Target, an HMA domain-containing protein from Pseudomonadota: MKLSIEDMSCEGCARSVTRAIQRVDPGAEVVVDRPGGTAEVTTAASGEALLAALAQAGYPSQILSR

Starting antibody Fv: VH: EVQLVESGGGLVQPGGSLRLSCAASGFTSIYRAMHWVRQAPGKGLEWVASIDRLEGANYYADSVKGRFTISADTSKNTAYLQMNSLRAEDTAVYYCAREELYSGIEYWGQGTLVTVSS VL: DIQMTQSPSSLSASVGDRVTITCRASQSIRNELAWYQQKPGKAPKLLIYSASTLQSGVPSRFSGSRSGTDFTLTISSLQPEDFATYYCQQELGDTWTFGQGTKVEIK

Folding the sequences together gives this model.
């Protein structure tokens, strides 16, 4: 699954995004491209659950590919 | 009846070493990280060290880098803080604290006093 | 390093008062801010996490908000058990930095 993630302008943003995703699925594998504004996620969780968790953490996001 | 219990505090001379333990019991939830937070007498809270369970990473405050080592033994549900080259400014109550996956640092121990004095 | 500047350092208030405590982060920390209450001789108690989410079991008179890098803890009607020291804390960077604390005292 690939996500577009807005406003990853901060130094700790990659870790914050990873933490938000892991709150949904602790076993998720997350690779964040902070300059590119994307994350590659290997997870059993739904994309909708990830978007909701990221929004709650302050990161508006969209699914680019499933 | 969840519980965190610190132990290993005491009086030690400058340059000495101590090892703090934080035993966890009664927890059934997944946690994010274990933390050590200290409070000097009459002062505020100061974060010391963290061990992140999910990322497997350790973090240290600048004031303790190179002197303190955080570790955990998941088979014993215990976190540790090895403190070397102790200084007078390390005198504090040391809390261990458990960061829950879905909230902040929700569970705290009672604290253990470390006194560094000649 | 992310520094948390908390104000005021202390305040005096009466039961029933509305109390406001602020923290400012030295850079953006998004919603990665928690508020704690500490009474003398006790461990801190988590009140609010993710800037505005009330911890289970915490009374609804406590609330948190964010405006940019400014964070506010509000107690809408102060109760006798609320006289304590309050701390903000961030965890966005590689550190878990606390503010210096705000002591809320009886007027």

The site is a largely helical surface. Target Arg15, Arg19 and Arg23 form a positive ridge alongside Ser16, Thr18 and Gln22, with Cys10 and Pro26 in flanking loops and Gln56 to Tyr59 forming a neighbouring patch.

Antibody residues are marked VH or VL, and unmarked residues belong to the target. Numbering is sequential along each chain. Nothing here is measured: all structures and binding effects are computational predictions. Each candidate is made from the best design so far, called the incumbent.

## Candidate 1

Problem: VH Ile30 in CDR-H1 grazes Pro26, while VH Glu55 in CDR-H2 brushes Arg15, Thr18 and Gln22. What is the predicted binding outcome of VH Ile30Asn/Glu55Arg?

Solution: A large reduction, so the starting design stays. No reliable bound structure emerges. Placing arginine beside the positive ridge plausibly causes repulsion, though losing the isoleucine may also matter.

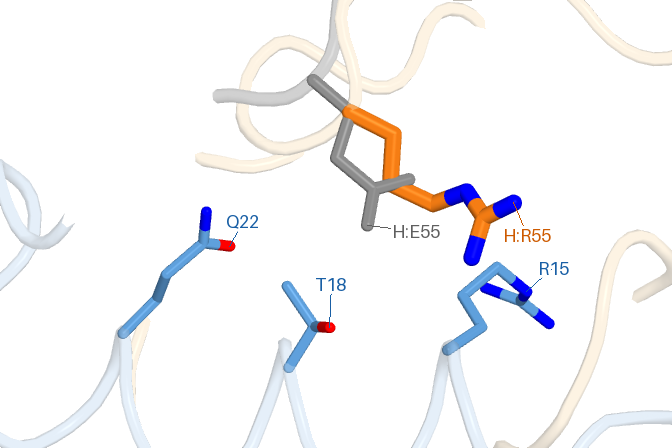
VH Glu55Arg overlaid on the incumbent's pose near Arg15, Thr18 and Gln22, with the old side chain gray, the new orange and target residues blue. These views use one predicted model apiece and draw its polar contacts as dashes; the text goes by what most predictions agree on, which may be fewer bonds.

## Candidate 2

Problem: VH Arg32 hydrogen-bonds to Gln22 and rests against Arg19 despite their like charges. VH Tyr59 just reaches Arg15. What is the expected effect of VH Arg32His/Tyr59Asp?

Solution: It is expected to diminish binding and is dropped. The new contacts are uncertain. Both replacements are shorter, so lost reach may outweigh the more complementary charge.

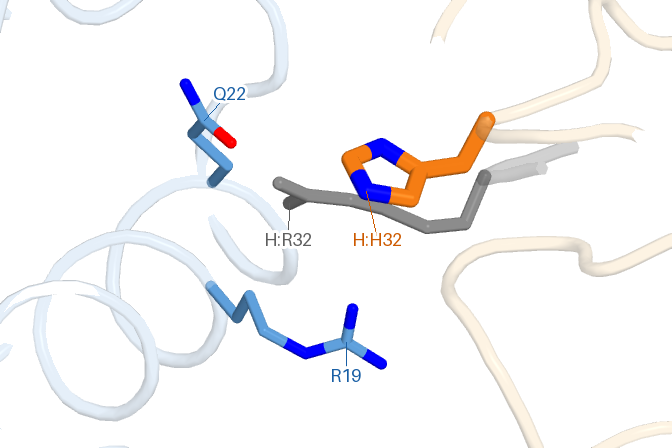
VH Arg32His overlaid on the incumbent's pose, with Arg19 and Gln22.

## Candidate 3

Problem: VH Leu101 in CDR-H3 lies against Arg23 and Pro26, with a backbone hydrogen bond to Arg23. VL Leu92 in CDR-L3 covers Cys10 and Gly12. Any binding penalty from VH Leu101Phe/VL Leu92Asp?

Solution: Yes, a large predicted penalty, and the incumbent stands. The antibody cannot be placed confidently. Aspartate may be costly to bury against uncharged residues, and phenylalanine may be too bulky.

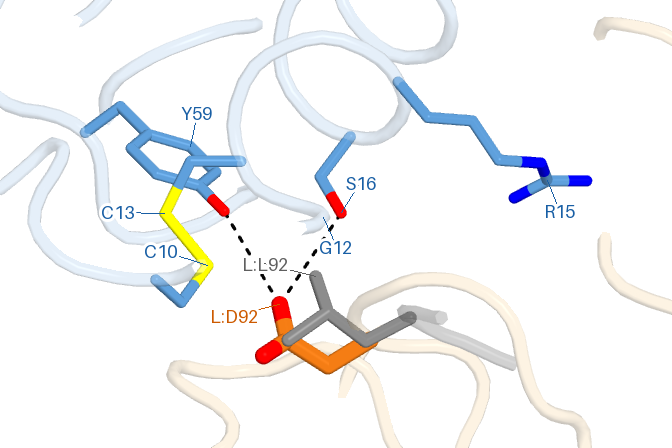
VL Leu92Asp with target Cys10, Gly12, Ser16 and their neighbours.

## Candidate 4

Problem: VH Arg32 contacts Arg19 and Gln22, while VL Glu91 skims Arg19 and Arg23. Does VH Arg32Tyr/VL Glu91Asn make a better or a worse binder?

Solution: A worse binder by prediction, so neither change is kept. VH Tyr32 still meets Arg19 but lacks the Gln22 hydrogen bond, and VH Leu54 loses its Pro26 contact. New hydrogen bonds, from the VL Asn91 backbone to Arg19 and from VH Ser103 to Arg23, apparently fail to compensate.

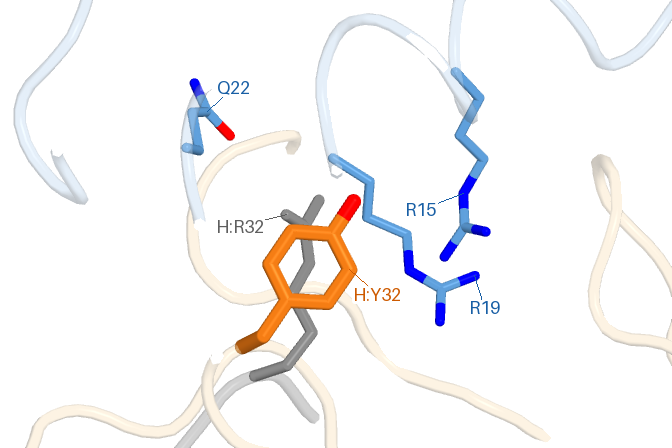
VH Arg32Tyr with Arg15, Arg19 and Gln22.

## Candidate 5

Problem: VH Glu55 makes only glancing contact with Arg15, Thr18 and Gln22, as does VL Trp96 with Arg15 and Arg19. Could VH Glu55Leu/VL Trp96Tyr cost the binder some grip?

Solution: No, the predicted grip tightens, and this becomes the incumbent. VH Leu55 settles against Arg15, Thr18 and Arg19, while VL Tyr96 hydrogen-bonds to both arginines. Arginine offers a hydrocarbon stem that suits leucine and a polar tip that suits a hydroxyl, so either change could explain the gain.

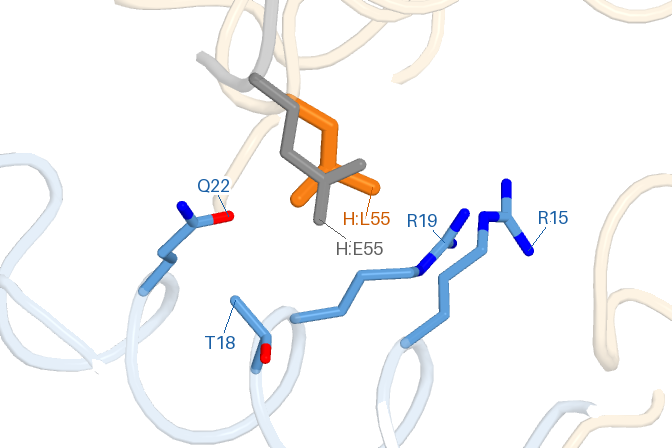
VH Glu55Leu with Arg15, Thr18, Arg19 and Gln22.

## Candidate 6

Problem: VH Glu99 in CDR-H3 forms a salt bridge with Arg19. What is the modelled binding outcome of VH Glu99Lys?

Solution: A large reduction, so glutamate stays. No dependable pose is found, but reversing the charge probably turns attraction to Arg19 into repulsion.

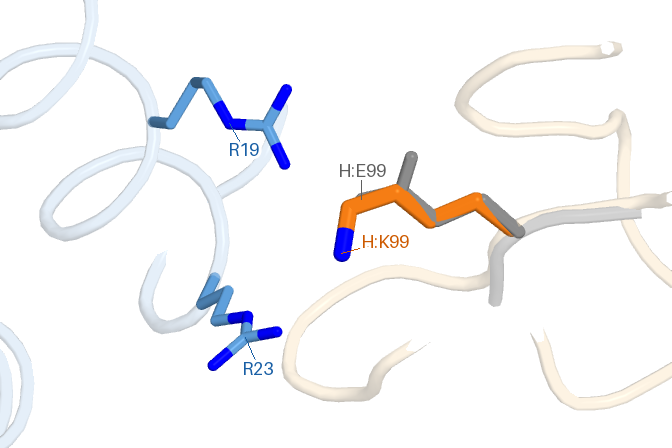
VH Glu99Lys overlaid on the incumbent's pose, with Arg19 and Arg23.

## Candidate 7

Problem: VH Tyr102 in CDR-H3 leans on Arg23. What effect on binding is expected from VH Tyr102His?

Solution: It is expected to enhance binding greatly and is carried forward. VH His102 only grazes Arg23. Elsewhere, VL Glu32 gains a salt bridge to Arg23 and VL Asn31 meets Gly58, while VH Leu101 loses its Arg23 contacts and VH Glu99 its bridge to Arg19. The smaller ring may free Arg23 to pair with VL, but this mixed exchange does not explain the size of the gain.

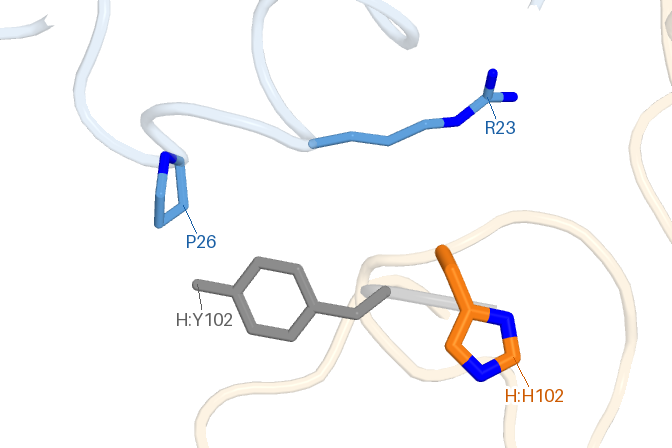
VH Tyr102His with Arg23 and Pro26.

## Candidate 8

Problem: VH Ser103 brushes Arg23. VL Glu32 in CDR-L1 salt-bridges to that arginine and hydrogen-bonds to Ser16. Any binding penalty from VH Ser103Thr/VL Glu32Gln?

Solution: None is predicted, and no bonus either, so the incumbent stays. VL Gln32 trades both interactions for a hydrogen bond to the Ala57 backbone. The VH Thr103 backbone bonds to Arg23, VH Leu101 recovers its Arg23 contacts, and VH Glu99 regains its Arg19 bridge. Gains and losses seem to cancel.

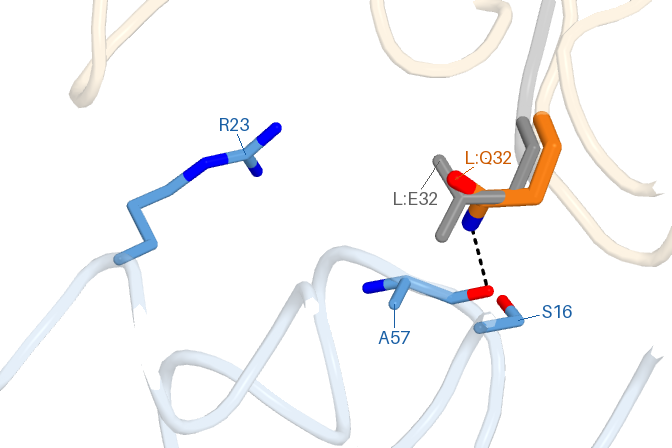
VL Glu32Gln with Ser16, Arg23 and Ala57.

## Candidate 9

Problem: VH Ala33 has no lasting target contact, and VL Leu92 sits against Cys10. Does VH Ala33Gly/VL Leu92Ile give a better or a worse binder?

Solution: A better binder, as computed, and the new incumbent. VL Ile92 keeps Cys10 and also reaches Ser16, suggesting that its branching fits this surface better. VH Gly33 makes no steady contact either, but could contribute through loop shape.

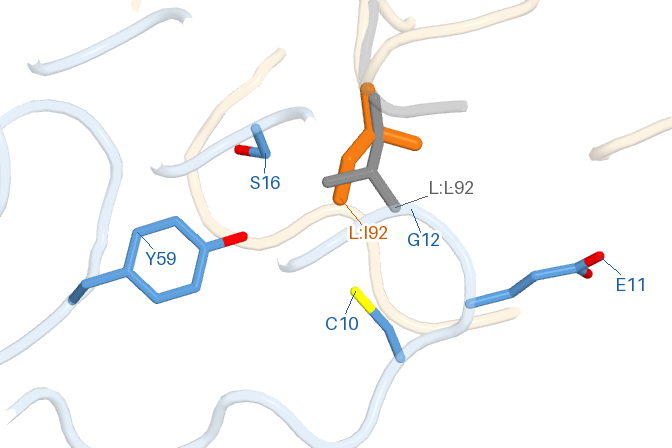
VL Leu92Ile with target Cys10, Glu11, Gly12, Ser16 and Tyr59.

## Candidate 10

Problem: VH Leu54 in CDR-H2 nestles against Gln22 and Pro26, and its backbone hydrogen-bonds to Gln22. Could VH Leu54Ile cost some grip?

Solution: Yes, the modelled grip loosens sharply, so leucine stays. VH Ile54 still touches Gln22 but loses the hydrogen bond and Pro26. VH Ile30 also leaves Pro26, and VH Leu55 leaves Arg15 and Thr18. Branching nearer the backbone probably shifts the loop and unsettles its neighbours.

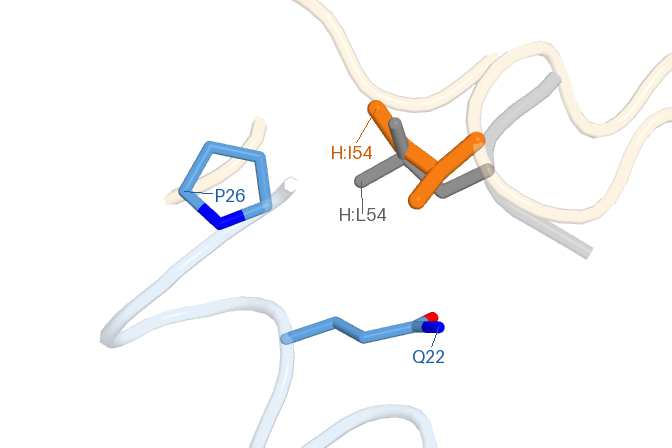
VH Leu54Ile with Gln22 and Pro26.

## Candidate 11

Problem: VH Tyr59 now lies against Arg15 and hydrogen-bonds to it, while VL Glu91 skims Arg19. What is the predicted binding outcome of VH Tyr59Glu/VL Glu91Tyr?

Solution: A large reduction, and both changes are discarded. The complex is too uncertain to read. Negative charge may be a poor substitute for the ring against Arg15, or the new VL tyrosine may crowd its surroundings.

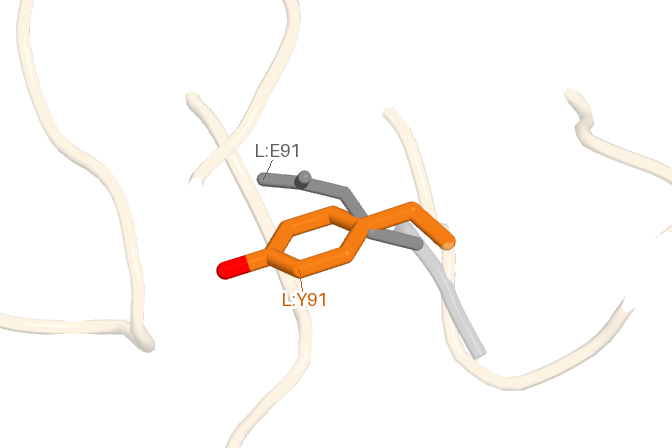
VL Glu91Tyr, with no target residue near enough to draw.

## Candidate 12

Problem: VH Leu101 rests on Pro26, and VL Tyr96 now only brushes Arg19. What is the expected effect of VH Leu101Phe/VL Tyr96Leu?

Solution: It is expected to diminish binding greatly, leaving the incumbent in place. No trustworthy pose results. Both candidates carrying VH Phe101 fare badly, which suggests crowding, but neither isolates it, and removing the VL ring could also hurt.

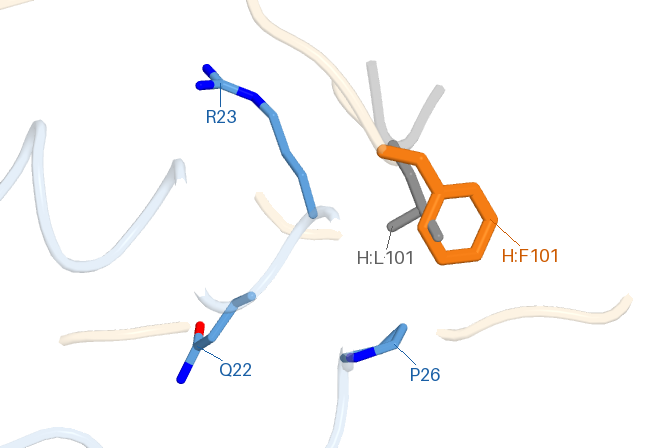
VH Leu101Phe with Gln22, Arg23 and Pro26.

## Candidate 13

Problem: VL Asn31 hydrogen-bonds to the backbone of Gln56 and Ala57 and fits against Ala57 and Gly58. VL Glu32 engages Ser16 and Arg23. Any binding penalty from VL Asn31His/Glu32Gln?

Solution: Yes, a predicted penalty, so the pair is dropped. VL His31 preserves the asparagine's contacts and adds a bond to the Gly58 backbone, and VL Arg30 reaches Cys13. VL Gln32 again swaps Ser16 and Arg23 for the Ala57 backbone. The lost salt bridge may matter more without the compensating VH gains of candidate 8.

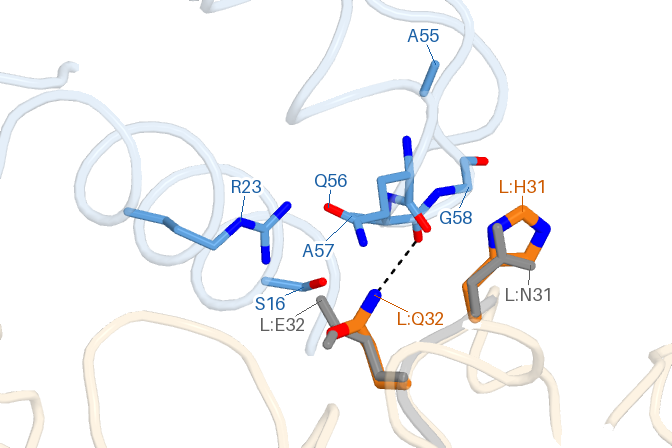
VL Asn31His/Glu32Gln with Ser16, Arg23 and Ala55 to Gly58.

## Candidate 14

Problem: VL Asn31 lies along Gln56 to Gly58, bonding to the target backbone, and VL Glu91 lightly touches Arg19. Is the binder better or worse with VL Asn31Tyr/Glu91Asn?

Solution: Worse by prediction, and the incumbent holds. VL Tyr31 retains only the Gly58 contact, while the VL Asn91 backbone bonds to Arg15. VL Arg30 loses a salt bridge to Asp7, and VL Ser50 and VL Thr53 lose Gln56. The bulky tyrosine may push this edge of VL away, though its effect is not isolated.

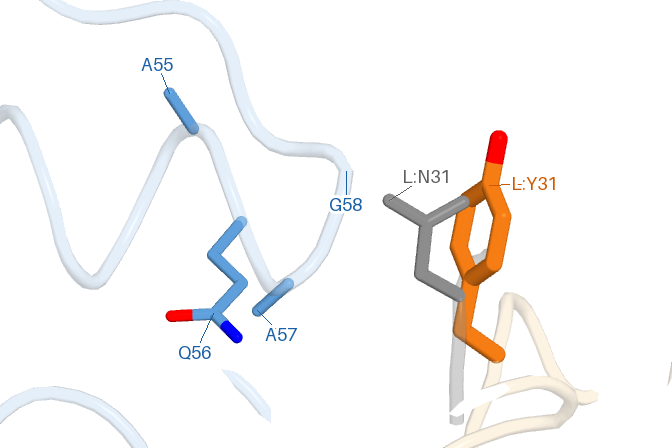
VL Asn31Tyr with Ala55, Gln56, Ala57 and Gly58.

## Candidate 15

Problem: VH Arg32 presses against Arg19 and Gln22, hydrogen-bonding to Gln22 and the Arg19 backbone, close to the charges of Arg19 and Arg23. VL Gly93 grazes Arg15 and Arg19. Could VH Arg32Asp/VL Gly93Leu cost some grip?

Solution: Yes, the computed grip loosens greatly, and neither change survives. No clear binding arrangement emerges. Aspartate is probably too short to replace the arginine's contacts, and leucine may not fit where glycine does.

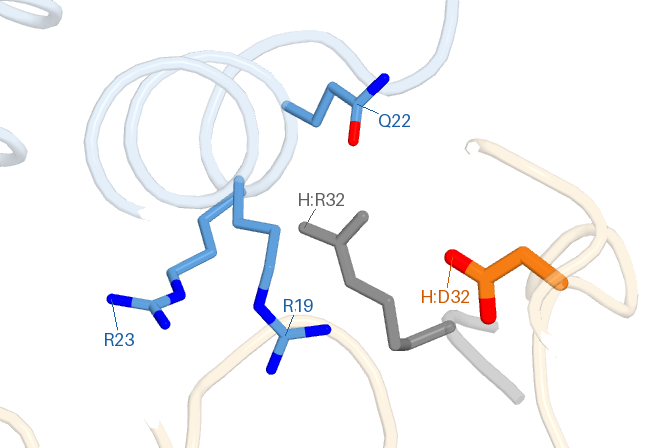
VH Arg32Asp overlaid on the incumbent's pose, with Arg19, Gln22 and Arg23.

## Candidate 16

Problem: In this incumbent, VH Glu99 again salt-bridges to Arg19, and VL Gly93 just meets Arg15 and Arg19. What is the predicted binding outcome of VH Glu99Tyr/VL Gly93Arg?

Solution: A large reduction, so the incumbent remains. New contacts cannot be assigned reliably. Removing an acid and adding a bulky positive residue beside the ridge probably harms both charge balance and fit.

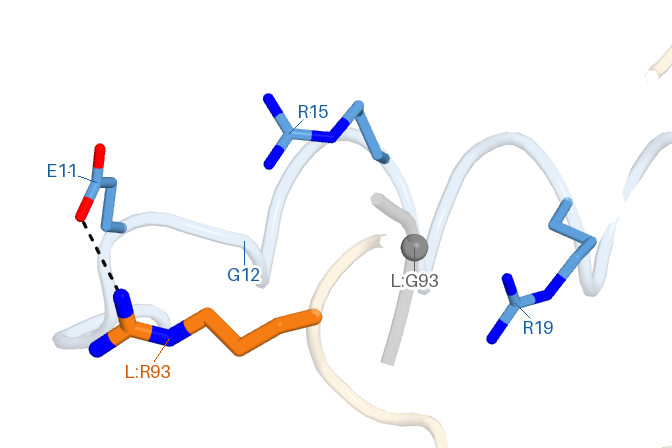
VL Gly93Arg with Glu11, Gly12, Arg15 and Arg19.

## What the target wants

The best design is candidate 9, predicted to bind far better than the start, with VH Ala33Gly/Glu55Leu/Tyr102His and VL Leu92Ile/Trp96Tyr: VH: EVQLVESGGGLVQPGGSLRLSCAASGFTSIYRGMHWVRQAPGKGLEWVASIDRLLGANYYADSVKGRFTISADTSKNTAYLQMNSLRAEDTAVYYCAREELHSGIEYWGQGTLVTVSS VL: DIQMTQSPSSLSASVGDRVTITCRASQSIRNELAWYQQKPGKAPKLLIYSASTLQSGVPSRFSGSRSGTDFTLTISSLQPEDFATYYCQQEIGDTYTFGQGTKVEIK

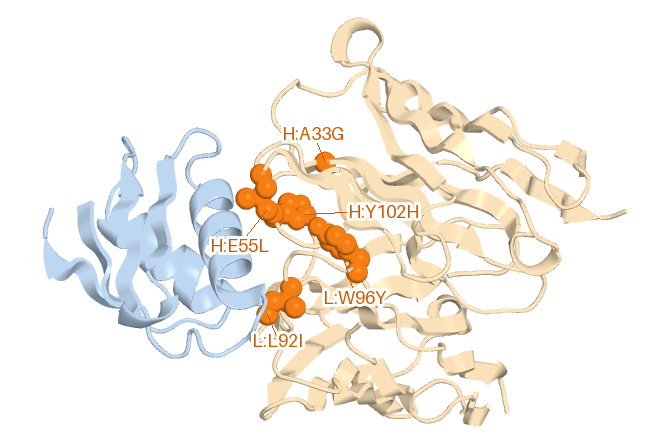
The final complex, target pale blue and binder pale orange, with changed side chains as orange spheres.

The predictions favor meeting the arginine ridge with both acids and close packing. VH Asp52 and VH Glu99 pair with Arg19, and VL Glu32 with Arg23, while nonpolar VH Leu55 and aromatic VH Tyr59 lie against Arg15. Charge alone is a poor guide: every candidate replacing the long, hydrogen-bonding VH Arg32 fares worse, although each carries a second change.

Around the ridge, they favor precisely shaped aliphatic side chains, with VH Ile30, VH Leu54 and VH Leu101 at Pro26, and VL Ile92 at Cys10 and Ser16. The neighbouring patch takes polar partners: compact VL Asn31 along the target backbone, VL Ser50 and VL Thr53 at Gln56, and VL Arg30 at Asp7. Histidine in place of tyrosine at VH 102 is the only gain traced to a single change.

The clearest things to avoid are lysine at VH 99 and isoleucine at VH 54. Less certainly, because the changes come in pairs, the predictions disfavor arginine at VH 55, an acid at VL 92, replacing VL Glu91, and large side chains at VL 93 or bulky rings such as phenylalanine at VH 101 and tyrosine at VL 31.